# Tuning a minibinder against a Mesorhizobium regulator

The target is a winged helix-turn-helix transcriptional regulator from an unclassified Mesorhizobium.

Target sequence: MLPCRICGRSTVVALAEEDRSEKLPSYAASAAGLLAAMGNEKRLLSLFIMAKGEIRVRDLAFRVGLSQPALSQHLVMLRKFDLVAKRRERNTTFYSCTDRALKLIQLLERWVENDMLSDLNP

Starting binder: FFPENPPDHDDFAYAVFYELDGRLPRFPEEEQREARRYLERWLDDDLDDIRDNARHYLRKYFA

Co-folded model of the target and the binder:
């Protein structure tokens, strides 16, 4: 039994979760939109590939198994949420992950990998 | 259908290609002619990808 410095309750103080969960974040709609933009297998695969380096639409479409126009629709969605950036070099457009996308991908990989691999490491 | 000042050239061109893919014969004849004009114009586009796609869809639908 652990005393609480503030309220004098025992170990239950570690469970004073009611105060933290009462306030709804004002950013919930924006966060839901961002998660929805990432909630597609082809879009996630595209992000993983772009995280390793810049790539043209033609090459990315081939790797993820989409037509170039279909991939471009996904890239528009991803750019809308600042997950992908493009730059033009002469006659070619290159796509890459933004810093925001890299951080989100790393977080997702850590969580998914830990759930799938946690039972394999004694 | 065809905006006067599209916000992004690449995005607009690929949107046209996407809408045309598999659907062009079903459009009204005047819309088909307008699509052909865009495709013919894009044969000289600065971007390699846009030129290649314009040639592909011209061959596919307007041989």
């Amino acid at each position: 039994m652990l005393p609480c410095r503030i309220c004098g309750r025992s170990t239950v103080v570690a469970l004073a979760e009611e105060d933290r969960s009462e306030k709804l974040p004002s950013y919930a709609a924006s966060a839901a939109g961002l998660l929805a933009a990432m909630g597609n297998e082809k879009r996630l695969l595209s992000l993983f590939i772009m995280a390793k380096g810049e790539i043209r639409v033609r090459d990315l479409a081939f790797r993820v198994g989409l037509s170039q126009p279909a991939l471009s629709q996904h890239l528009v969605m991803l750019r809308k949420f600042d997950l992908v950036a493009k730059r033009r070099e002469r006659n070619t457009t290159f796509y890459s992950c933004t810093d925001r996308a890299l951080k989100l991908i790393q977080l997702l990989e850590r969580w998914v990998e830990n759930d799938m691999l946690s039972d394999l490491n004694p | 259908f065809f905006p006067e000042n599209p916000p992004d050239h690449d995005d607009f061109a690929y949107a046209v290609f996407y809408e045309l893919d598999g659907r062009l014969p079903r459009f009204p004849e005047e819309e088909q002619r307008e699509a052909r004009r865009y495709l013919e114009r894009w044969l000289d586009d600065d971007l390699d990808d846009i030129r290649d796609n314009a040639r592909h869809y011209l061959r596919k639908y307007f041989a």

Every structure here is computed, and every verdict on binding is derived from those models rather than measured.

## Step 1: F1L/L24A

Could F1L/L24A cost the binder some of its modelled grip?

Prediction: No, the grip tightens. Both binder positions lie in loops and make no lasting contact with the target before or after, so the interface does not explain the gain. This variant becomes the incumbent, the design to beat.

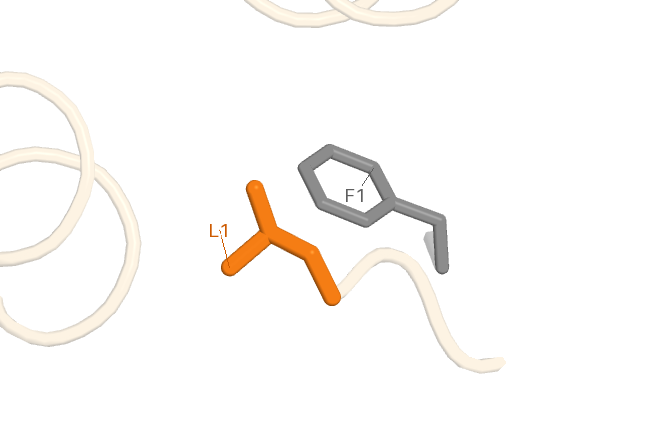
The binder's F1L mutation, with the old side chain gray and the new one orange; target residues, blue in these close-ups, are too distant to appear. Only one of the repeated predictions is pictured each time, with dashes for its possible hydrogen bonds; the description keeps to bonds found in a majority of the models.

## Step 2: D46I/L47R

Does D46I/L47R help or harm predicted binding?

Prediction: It harms. In this binder loop, D46 hydrogen-bonds to target N91 through the backbone, while L47 rests against target R88, N91 and T92. I46 only grazes the target, and R47 keeps just R88, plausibly an awkward neighbour for another positive charge. Binder D10 also loses its hydrogen bond to target T93, and D11 its salt bridge to K86.

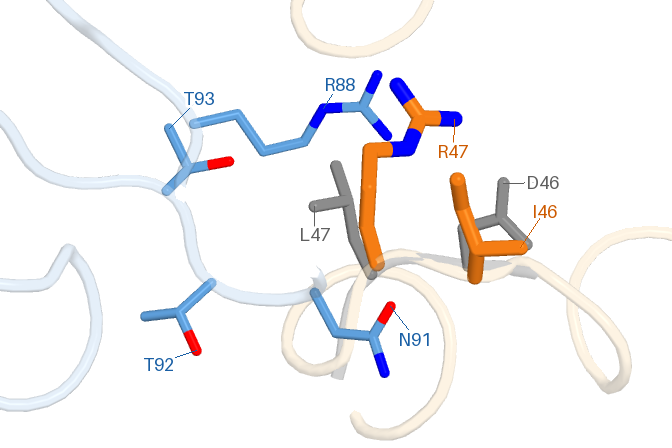
L47R and D46I beside target R88, N91, T92 and T93.

## Step 3: D8Y/Y18M

Is the D8Y/Y18M variant's computed binding stronger or weaker?

Prediction: Much weaker. Tyrosine at binder loop position 8 forfeits the salt bridge to target K86. In the binder's first helix, M18 still meets target P69 and A70 but loses the old ring's contact with Q73. Binder D10's bond to T93 also goes. Either mutation could be responsible.

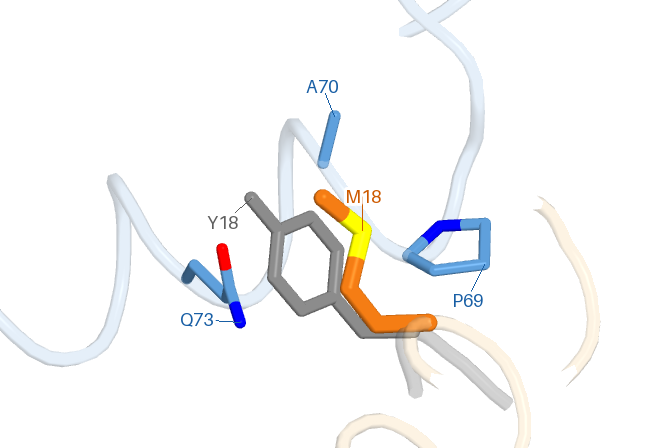
Y18M with target P69, A70 and Q73.

## Step 4: Y18V/D49E

Is the binder expected to bind better with Y18V/D49E?

Prediction: No, far worse. Binder V18 touches target P69 and Q73 but misses A70. In the binder's third helix, E49 improves on the aspartate's glancing contacts, lying against target V57 and R58 and hydrogen-bonding to the R58 backbone. The setback despite those additions suggests that position 18 needs its broad ring.

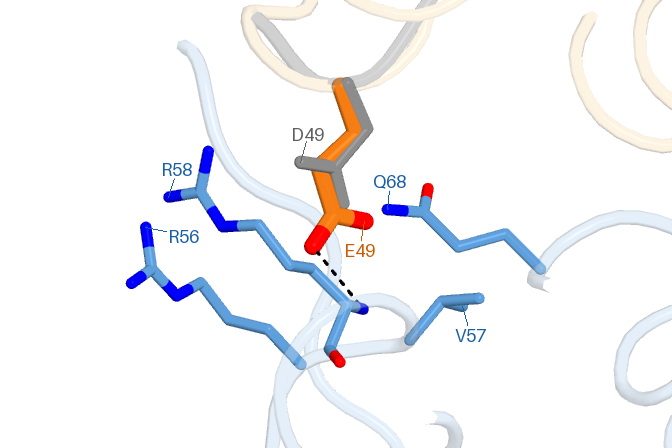
D49E near target R56, V57, R58 and Q68.

## Step 5: Y14F/D46E

Could Y14F/D46E loosen the predicted grip?

Prediction: No, it stays about as before. In the binder's first helix, F14 lacks the hydroxyl that bonds to target Q68, but its ring still covers Q68, P69 and S72. Binder E46 trades the backbone bond to target N91 for a salt bridge to R88. The mutations may be harmless or may offset each other, and neither is kept.

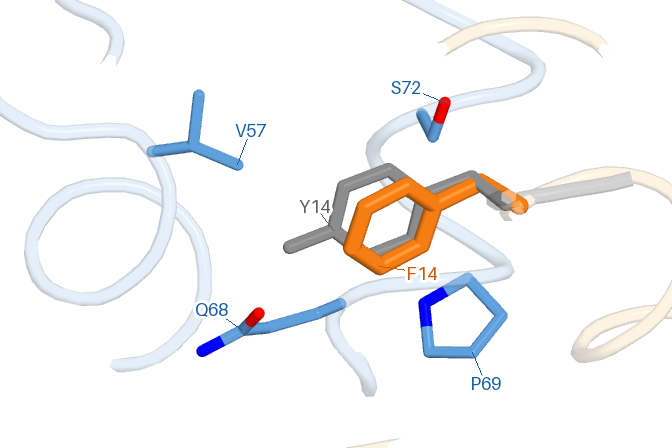
Y14F among target V57, Q68, P69 and S72.

## Step 6: D11W/D21N

In the model, does D11W/D21N help binding or harm it?

Prediction: It harms greatly, and the variant cannot be placed reliably on the target. In the incumbent's first helix, D11 sits against target V76 and pairs with R79 and K86, while loop residue D21 hydrogen-bonds to target S67. Bulky, neutral tryptophan probably suits that positive site poorly, though D21N may contribute.

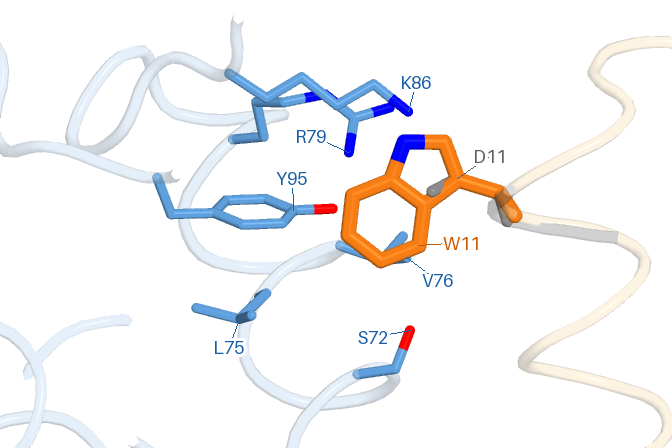
D11W overlaid on the earlier design's pose, amid target S72, L75, V76, R79, K86 and Y95.

## Step 7: D8N/Y14F

Which word fits predicted binding with D8N/Y14F: stronger or weaker?

Prediction: Weaker. Binder N8 offers target K86 a hydrogen bond in place of a salt bridge. F14 again keeps its packing without the bond to target Q68, and binder D49 gains a salt bridge to target R58. Since Y14F is tolerated alongside D46E, the missing charge at position 8 is the likelier cause.

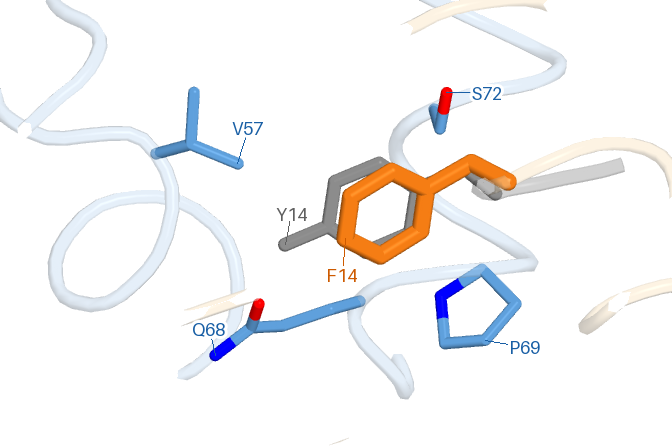
Y14F shown against target V57, Q68, P69 and S72.

## Step 8: D10E/L20I

Does the modelled binder bind better with D10E/L20I?

Prediction: Yes, better. Both mutations lie in the binder's first helix. E10 retains the salt bridge to target K86 and the hydrogen bond to T93, and its longer side chain also rests on T93 and bonds to Y95. Position 20 makes no sustained target contact either way. The added reach may explain the gain, although it is not tested alone. Both mutations join the incumbent.

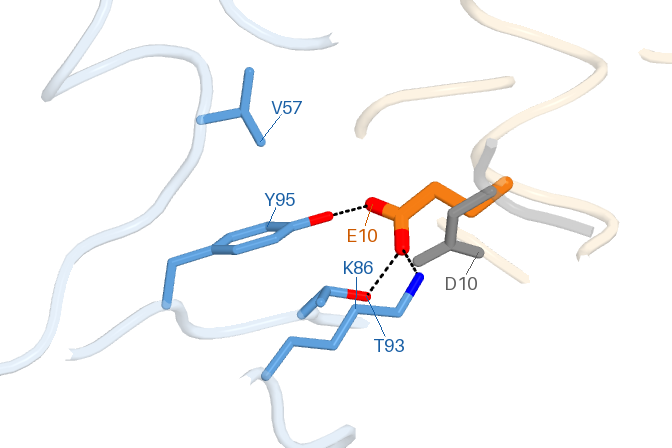
D10E with target V57, K86, T93 and Y95.

## Step 9: D8P/N53R

Might D8P/N53R cost the binder some of its computed hold?

Prediction: Yes, a great deal, and no dependable binding arrangement emerges. Proline cannot replace binder D8's salt bridge to target K86. In the third helix, N53 normally hydrogen-bonds to target Q68, and arginine would bring bulk and positive charge to an already basic surface. Either could be disruptive.

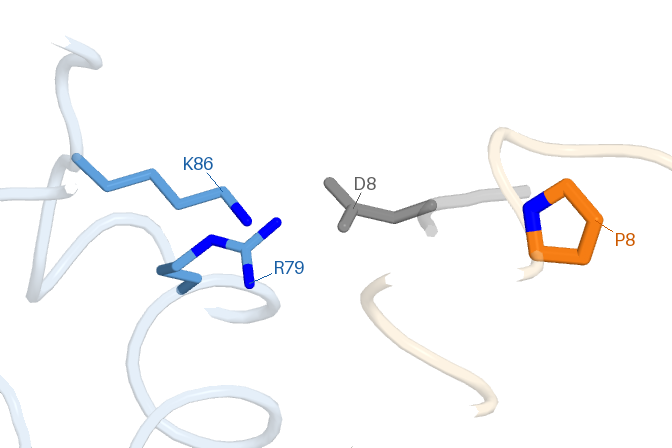
D8P superimposed on the earlier design's pose, near target R79 and K86.

## Step 10: D8N/D11E

Is D8N/D11E predicted to help or harm?

Prediction: It harms severely. Binder N8 again only hydrogen-bonds to target K86. E11 stays on target V76 but loses the salt bridges to R79 and K86 despite keeping its charge, which suggests that side-chain length matters here. Binder E10 also lets go of target Y95, and a new bridge from D49 to target R58 does not compensate.

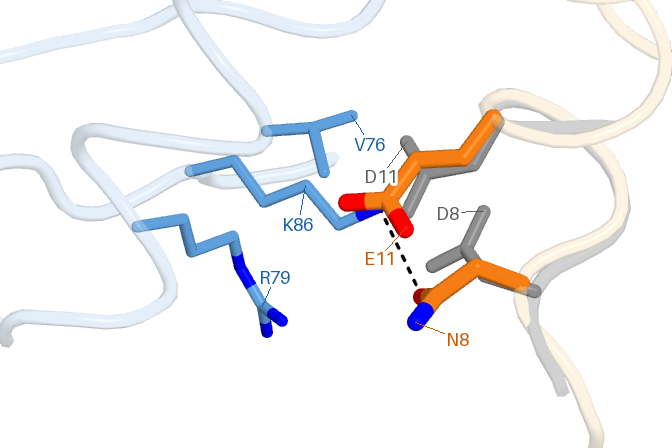
D11E and D8N facing target V76, R79 and K86.

## Step 11: L47I/D48H

Does L47I/D48H make modelled binding stronger or weaker?

Prediction: Much weaker. Binder I47 keeps target R88 but loses N91. H48, at the start of the third helix, preserves the backbone pairing with N91 and adds another hydrogen bond to it. However, binder D46 loses its backbone bond to N91, and E10 its bond to target Y95. Isoleucine's branching close to the backbone may unsettle the loop, but histidine could share the blame.

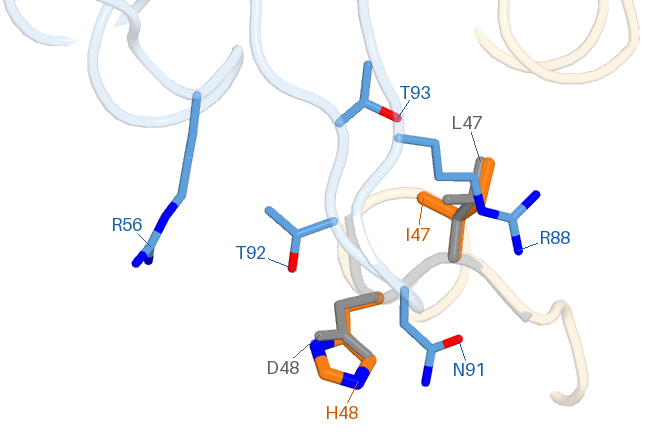
L47I and D48H beside target R56, R88, N91, T92 and T93.

## Step 12: E10I/D46E

Should we expect better binding with E10I/D46E?

Prediction: No, about the same. Binder I10 gives up the polar links to target K86, T93 and Y95 but still leans on T93. E46 keeps a salt bridge to target R88 and packs against it, losing the backbone bond to N91, while binder Y14 picks up target V57. Packing may therefore matter as much as charge at position 10. The incumbent stays.

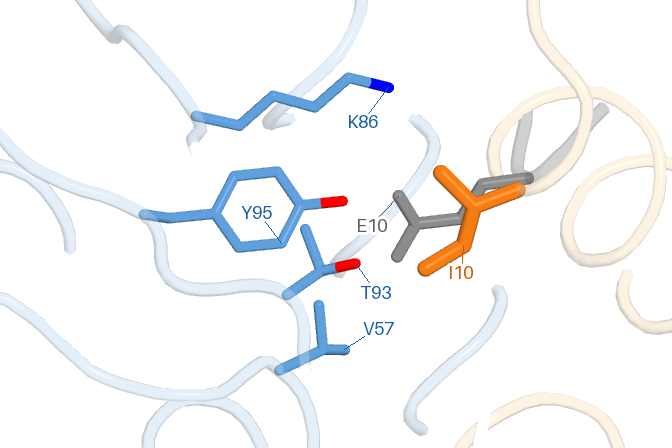
E10I with target V57, K86, T93 and Y95.

## Step 13: F17M/E31Q

Could F17M/E31Q weaken the binder's predicted grip?

Prediction: No, the grip tightens. In the binder's first helix, M17 sits on target P69 as phenylalanine does, while position 31, in the second helix, forms no stable target contact. Binder N53 now nestles against target Q68, and E10 loses its bond to Y95. Flexible methionine may fit better, but the contacts leave the cause open. This is the new incumbent.

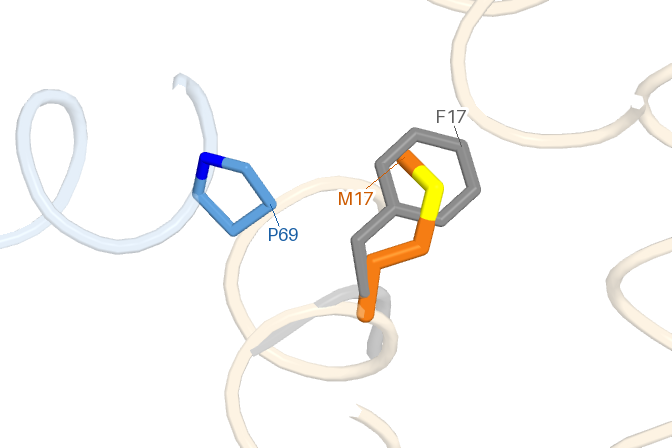
F17M next to target P69.

## Step 14: M17F/D46Q

Does M17F/D46Q help or harm computed binding?

Prediction: It harms. Restored binder F17 still touches target P69. Neutral Q46 only hydrogen-bonds to target R88, giving up the salt bridge and the backbone bond to N91. Binder D49's bridge to target R56 and N53's packing on Q68 also disappear. Both the reversion and the lost charge may count.

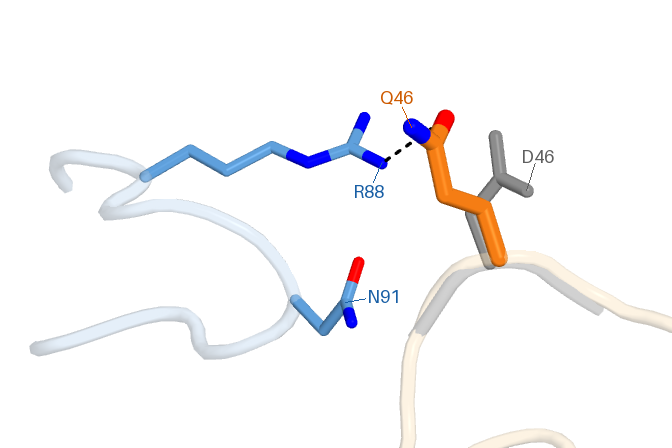
D46Q with target R88 and N91.

## Step 15: D8I/N53L

Stronger or weaker: how is D8I/N53L expected to bind?

Prediction: Weaker. Binder I8 merely brushes target R79 and K86, with no salt bridge. L53 lies against target Q68 and P69 but cannot hydrogen-bond to Q68, and binder D49 loses its bridge to R56. Hydrophobic contact seems a poor substitute for these polar links.

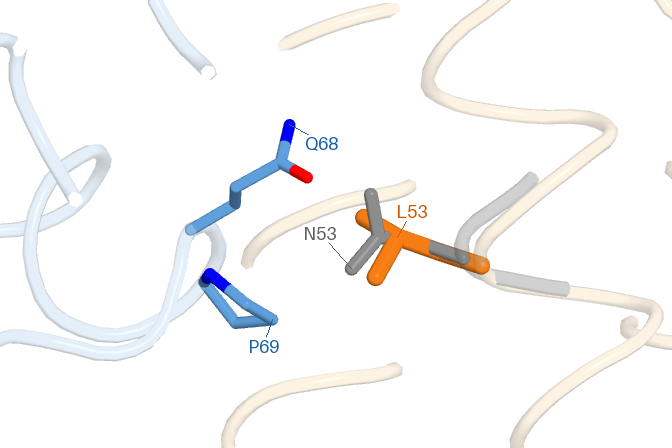
N53L against target Q68 and P69.

## Step 16: M17F/L47D

Does the model have the binder binding better with M17F/L47D?

Prediction: No, far worse. Binder F17 remains on target P69. D47 forms a salt bridge with target R88 and a hydrogen bond with T93, but sacrifices leucine's packing on R88, N91 and T92. Binder D46 swaps its R88 bridge for a backbone bond, N53 loses its packing on target Q68, and Y14 and D49 gain contact with V57. The drop exceeds the one in step 14, which shares M17F, hinting that leucine's shape matters more than another ion pair.

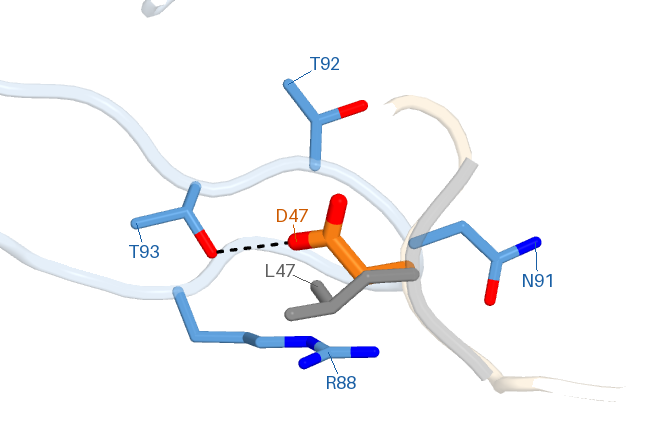
L47D among target R88, N91, T92 and T93.

## Step 17: D21N/N53D

Could D21N/N53D cost the binder part of its modelled grip?

Prediction: Yes, the grip loosens. Binder position 21 only skims target S67 in either form. D53 leaves target Q68 for a salt bridge with R58, while binder D49 moves against R58 and Q68, hydrogen-bonding to the latter. That rearrangement apparently fails to replace N53, though D21N is not ruled out.

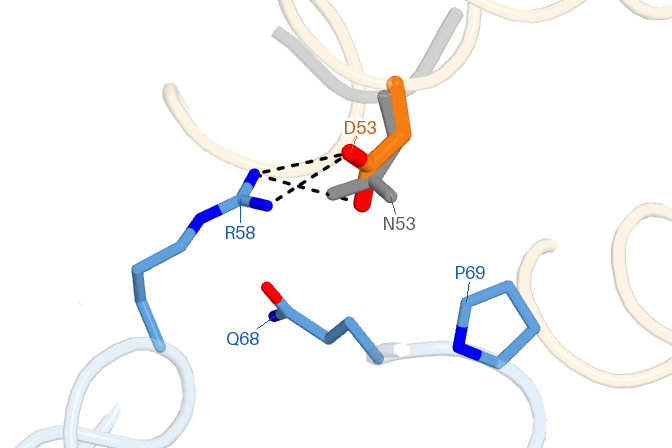
N53D near target R58, Q68 and P69.

## What the target wants

The best design comes from step 13. It carries F1L/D10E/F17M/L20I/L24A/E31Q, has a confidently modelled interface, and is predicted to bind far better than the start.

Final binder: LFPENPPDHEDFAYAVMYEIDGRAPRFPEEQQREARRYLERWLDDDLDDIRDNARHYLRKYFA

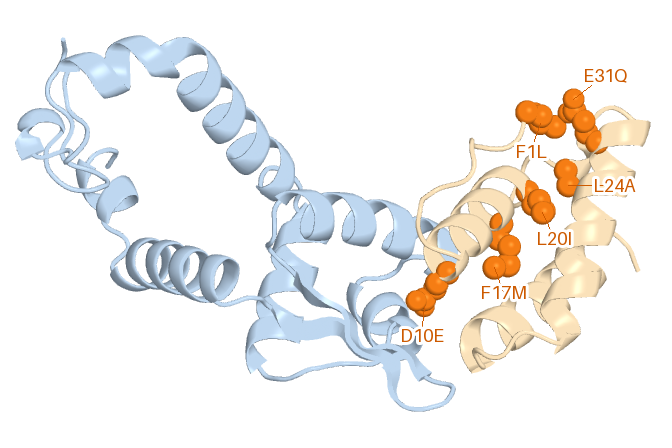
The final complex, with the target pale blue, the binder pale orange and side chains that differ from the start as orange spheres.

Because mutations come in pairs, preferences at single positions are inferences. The predictions favor short acidic side chains at binder positions 8 and 11, where D8 pairs with target K86 and D11 with both R79 and K86. Position 10 takes glutamate or, alongside D46E, isoleucine; both pack on target T93.

Around target P69, they favor a nonpolar surface from the binder: an aromatic ring at 14, methionine at 17 and tyrosine at 18. Binder Y57 also rests there but is never varied. Neutral, polar N53 suits target Q68.

Along target R88, N91 and T92, they favor an acid at binder position 46 and leucine at 47, with D48 pairing backbone to backbone with N91 and D49 bridging to R56.

The models argue against removing the charge at 8, enlarging 11, shrinking 18, or replacing L47 or N53. New salt bridges and hydrogen bonds repeatedly fail to rescue variants that give up these existing contacts.